The target is a response regulator of the LytR/AlgR family from Paenibacillus, possibly just one domain of the full protein.

Its sequence: MNVAICDDDINVANLIDDILSNMCVMEFSSDVFLSGGDLLRCLQSGSHYNIYLLDIEMPGQNGIEIASVIREQDRDAIIIFITDHKEYVYEVFEVLPFRFLRKPVTAQKLSRILLDAAAHIQVSKRLFFLPFPPSARSTLKCP

The binding site combines helix, strand and loop. It offers a hydrophobic stretch, including V89, Y90, F93, L96, F98 and F100, along with acidic E91 and E94 and basic K86, R102, K109 and R112.

We start from this 64-residue minibinder with three helices: MSEARRRRLLRRLRELFRRLKEARRAGASSSEEAKRDQNTVFEIINTPEGQEVFLETQRVLYEQ

Positions up to 64 below belong to the binder, and higher ones to the target. Every structure and binding outcome here is computed, and none has been measured. Each variant is made from the working design, the best so far, and compared with it.

Carrying K21R in helix 1 and E43D in helix 2, the complex is predicted to be more stable than the starting one. R21 rests against the target's Y90 as the lysine did, and the shorter D43 keeps the salt bridge to R102. Nearby, R24 gains a salt bridge to E91, F17 reaches V89 and F42 reaches L101, while L20 leaves Y90. The mutations arrive together, so neither can take the credit. Both enter the working design.

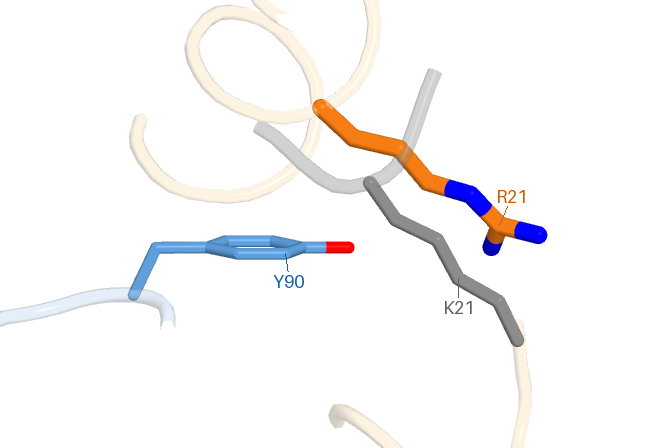
K21R beside the target's Y90, with the old side chain in gray, the new one in orange and the target in blue. Here and below, any dashes link polar atoms that lie close in one sampled model; a bond that most other predictions lack is treated as absent in the text.

Should R24Q be made, recognition of the target is expected to deteriorate. Arginine at this helix 1 position lies against Y90 and pairs with E91. Glutamine still touches Y90, but it is shorter and neutral, and the lost salt bridge is the likely cost. R24 stays.

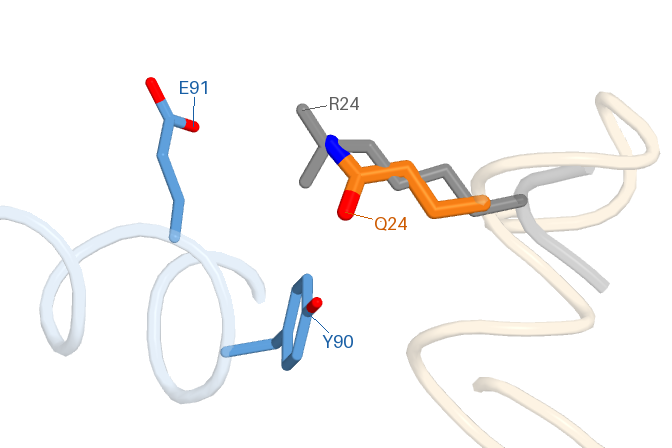
R24Q with the target's Y90 and E91.

N46I, in helix 2, hurts predicted binding badly. The asparagine sits against L101 and R102 and hydrogen-bonds to the R102 backbone and to K109. With isoleucine, the binder cannot be placed reliably at all. A branched hydrocarbon side chain offers no hydrogen bonds, which probably matters beside the exposed backbone of a strand.

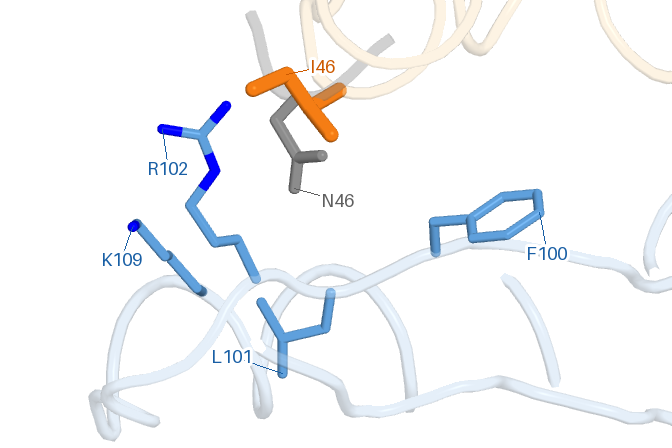
N46I with the target's F100, L101, R102 and K109.

After L61M in helix 3, modelled binding is on par with the working design. Leucine touches F93, and the more flexible methionine reaches Y90 as well. Elsewhere, I45 gains contact with F93 and N46 loses its bonds to K109. These shifts may offset one another, and leucine is kept.

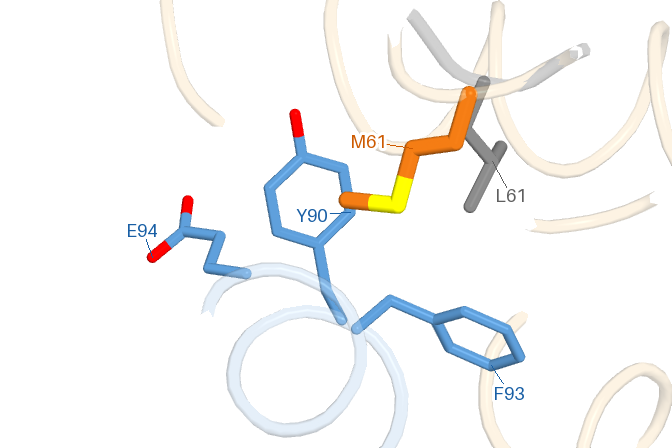
L61M with the target's Y90, F93 and E94.

Y62F, near the end of helix 3, is a probable improvement in the predictions. Tyrosine lay against L96, whereas phenylalanine only grazes it, and R24 switches its salt bridge from E91 to E94. Dropping a hydroxyl could suit these hydrophobic surroundings, but the contacts give no clear explanation. F62 joins the working design.

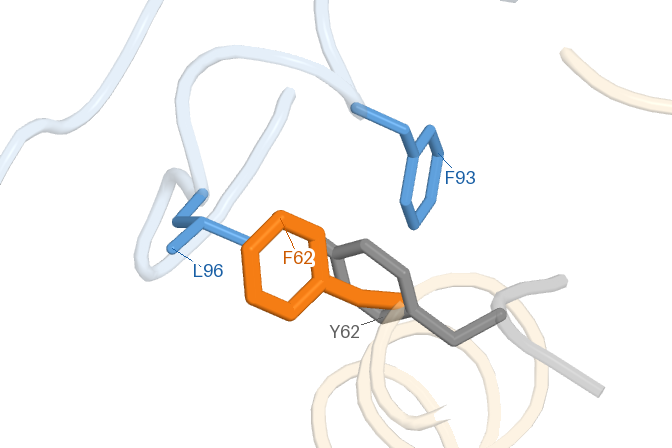
Y62F with the target's F93 and L96.

With D43A and L55E together, the predicted complex is far less stable, and no dependable binding arrangement emerges. Alanine removes helix 2's salt bridge to R102, while glutamate puts a charge where helix 3 had a leucine against F98. Either could be damaging, and this variant cannot separate them.

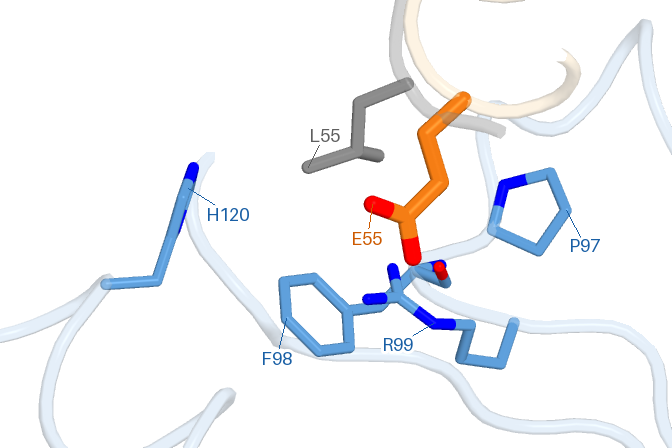
L55E, with the variant laid onto the earlier design's pose, beside the target's P97, F98, R99 and H120.

Make F54M, and recognition is expected to fall sharply. This helix 3 phenylalanine nestles among F93, P97, F98, R99 and F100, and with methionine the binder finds no convincing position on the target. Hydrophobicity alone seems insufficient here: a flexible chain probably cannot replace a broad, rigid ring among the target's aromatics.

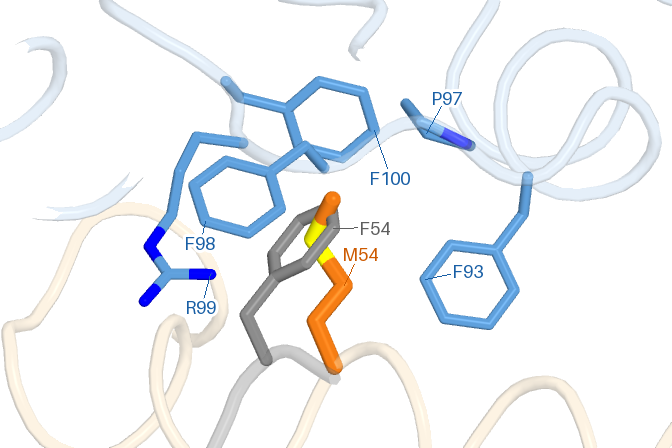
F54M with the target's F93, P97, F98, R99 and F100.

F62I neither helps nor hurts computed binding. Isoleucine makes fuller contact with L96 than phenylalanine did, while the salt bridge from R24 to E94 drops out. Position 62 apparently accepts a nonpolar side chain with or without a ring. The working design keeps F62.

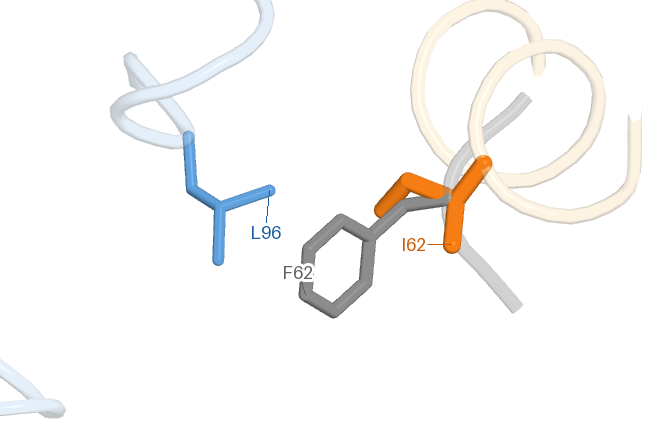
F62I with the target's L96.

Predicted binding after R8E is about the same as before. Neither side chain at this early helix 1 position makes a lasting contact with the target, which likely explains why even a charge reversal passes unnoticed. The mutation is not kept.

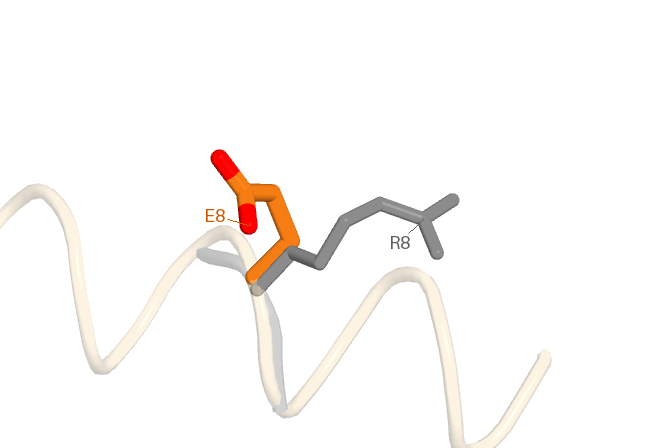
R8E, with no target residue close enough to be drawn.

L61P is predicted to be a severe impairment. In the current working design, L61 has no steady hold on the target, yet with proline the complex can no longer be modelled with confidence. Since methionine was tolerated, the backbone is the likely issue. Proline lacks the amide hydrogen a helix needs and may distort the end of helix 3.

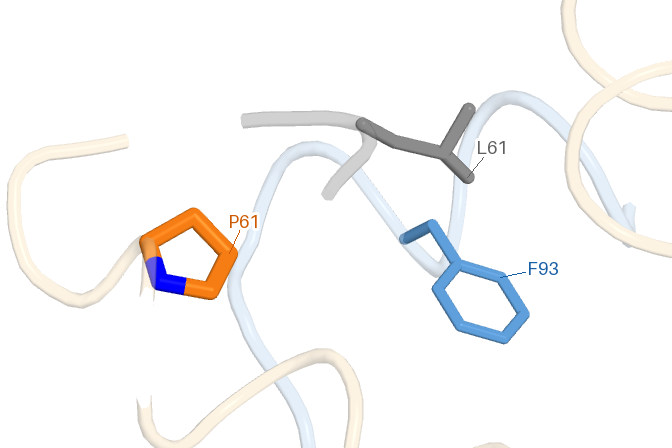
L61P, with the variant laid onto the earlier design's pose, beside the target's F93.

Carrying Q51E in helix 3, the modelled complex appears more stable. Glutamine hydrogen-bonded to R99, while glutamate forms salt bridges with K109 and R112, and N46 gives up some contact with R102. The side chain is nearly the same size, so the gain plausibly comes from placing a negative charge beside a basic patch. E51 is carried forward.

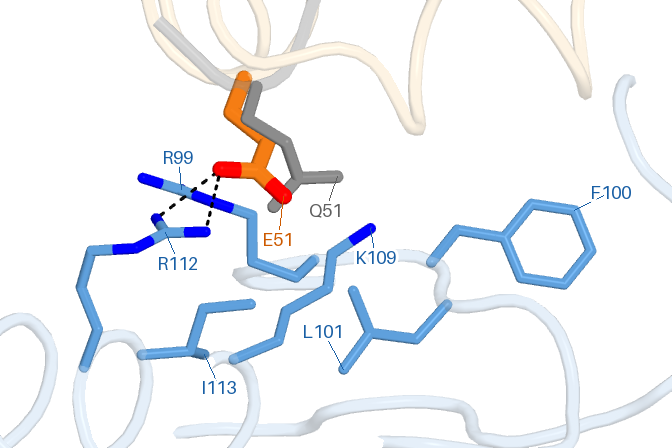
Q51E with the target's R99, F100, L101, K109, R112 and I113.

With I45Y in helix 2, recognition is expected to deteriorate greatly. Isoleucine fits against both F93 and F100, but tyrosine keeps only F93. F42 moves from L101 to V89, and the hydrogen bonds from Q38 to the E87 backbone and from N46 to the F100 backbone disappear. The larger ring seems to push helix 2 out of its seat.

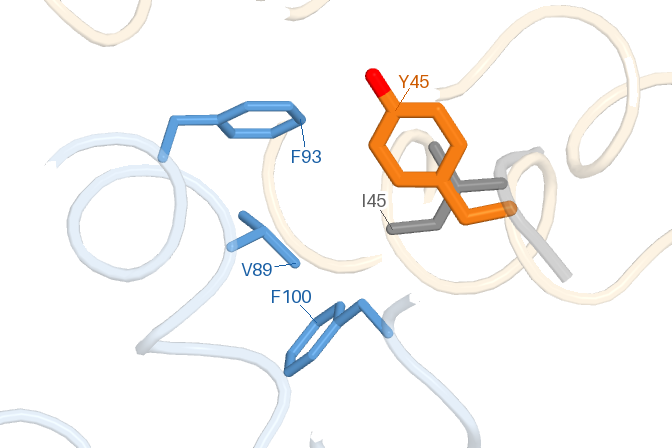
I45Y with the target's V89, F93 and F100.

E63V, in the binder's tail, makes no real difference to predicted binding. Both side chains touch L96. Some contacts fade elsewhere, including I45 against F93 and the Q38 bond to E87, but the extra hydrophobicity brings no net gain or loss. E63 stays.

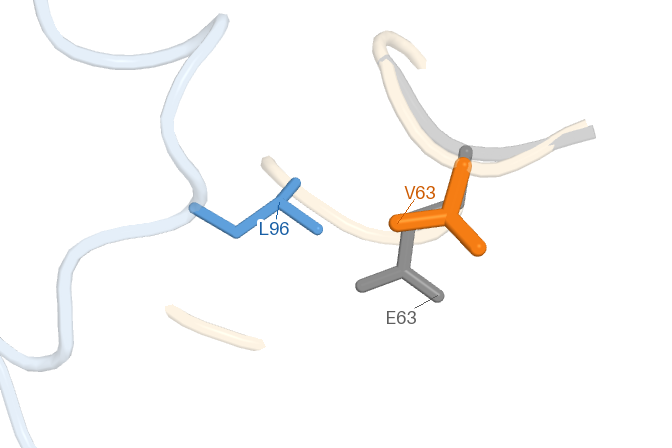
E63V with the target's L96.

After Q38R in helix 2, computed binding matches the working design. Glutamine lies along E87 and V89 and hydrogen-bonds to the E87 backbone. Arginine keeps the packing without the bond, suggesting that this bond is dispensable when a long side chain covers the same surface. Glutamine is retained.

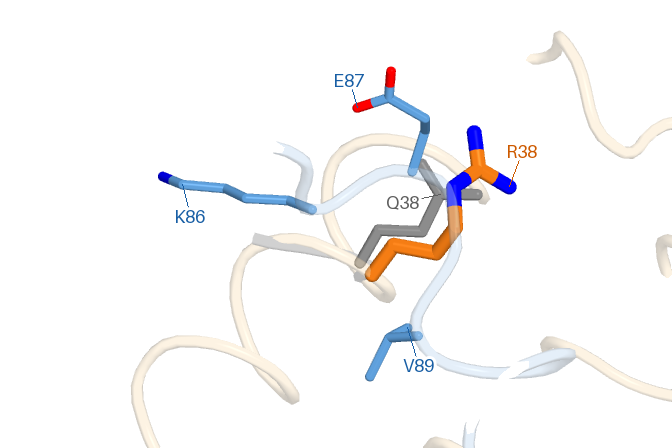
Q38R with the target's K86, E87 and V89.

Q38N is predicted to be a major impairment. Asparagine still touches E87 and V89, and hydrogen-bonds to the backbone of K86 and V89 instead. Farther along the helix, however, F42 leaves L101 and N46 loses its bonds to the F100 and R102 backbone. Given that arginine was tolerated, the shorter side chain may be drawing helix 2 toward its new partners at the expense of the strand.

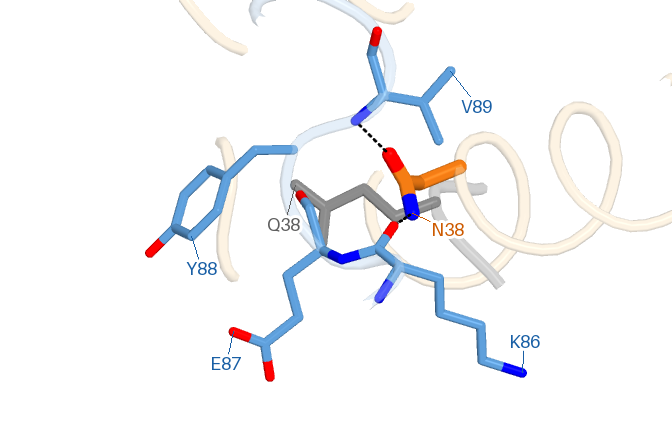
Q38N with the target's K86, E87, Y88 and V89.

Carrying Q58N in helix 3, the predicted complex is far less stable. Both amides touch F93 and L96, but only glutamine hydrogen-bonds to the P97 backbone. Helix 2 also loosens, losing the contacts of Q38 with the E87 backbone, F42 with L101 and I45 with F93. Asparagine is one methylene shorter and probably cannot span the gap.

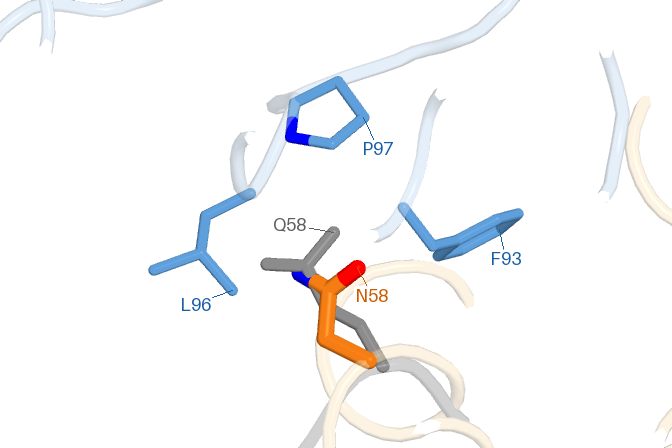
Q58N with the target's F93, L96 and P97.

The best design overall carries K21R, E43D, Q51E and Y62F. It is predicted to bind far better than the start, and its interface is modelled with confidence. In that model, F62 rests against Y90, F93 and E94.

The final sequence: MSEARRRRLLRRLRELFRRLREARRAGASSSEEAKRDQNTVFDIINTPEGEEVFLETQRVLFEQ

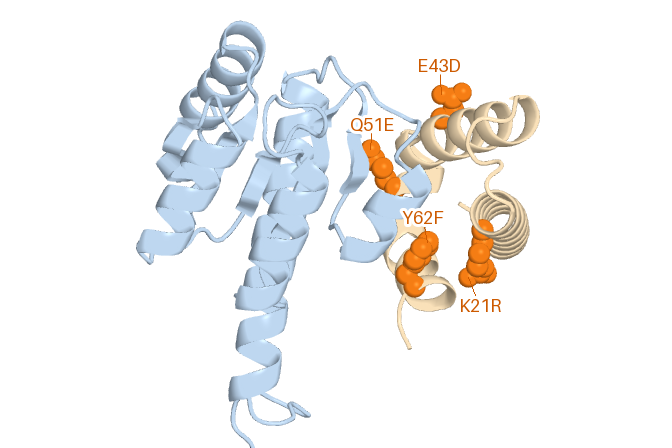
The final complex, with the target in pale blue, the binder in pale orange and the side chains that differ from the start as orange spheres.

For this target, the predictions favor a closely fitted hydrophobic center: an aromatic ring at binder position 54 among F93, F98 and F100, and a compact aliphatic side chain at 45. F17, F42 and L55 add to that surface, though none was changed on its own. Around it, they favor amides that reach the target's backbone, with N46 bonding to F100 and R102, and Q58 to P97. Position 38 appears to need length, with glutamine or arginine both serving.

At the rim, the predictions favor complementary charges: R24 near E91 and E94, and E51 near K109 and R112. D43 pairs with R102, although its contribution was never isolated. Phenylalanine or isoleucine suits position 62, and positions 8 and 63 tolerate the swaps tried. The changes to avoid are shortening 38 or 58, putting a bulky ring at 45, replacing the amide at 46 with a hydrocarbon, removing the ring at 54 or the charge at 24, combining D43A with L55E, and placing proline at 61, even though that position has little direct contact.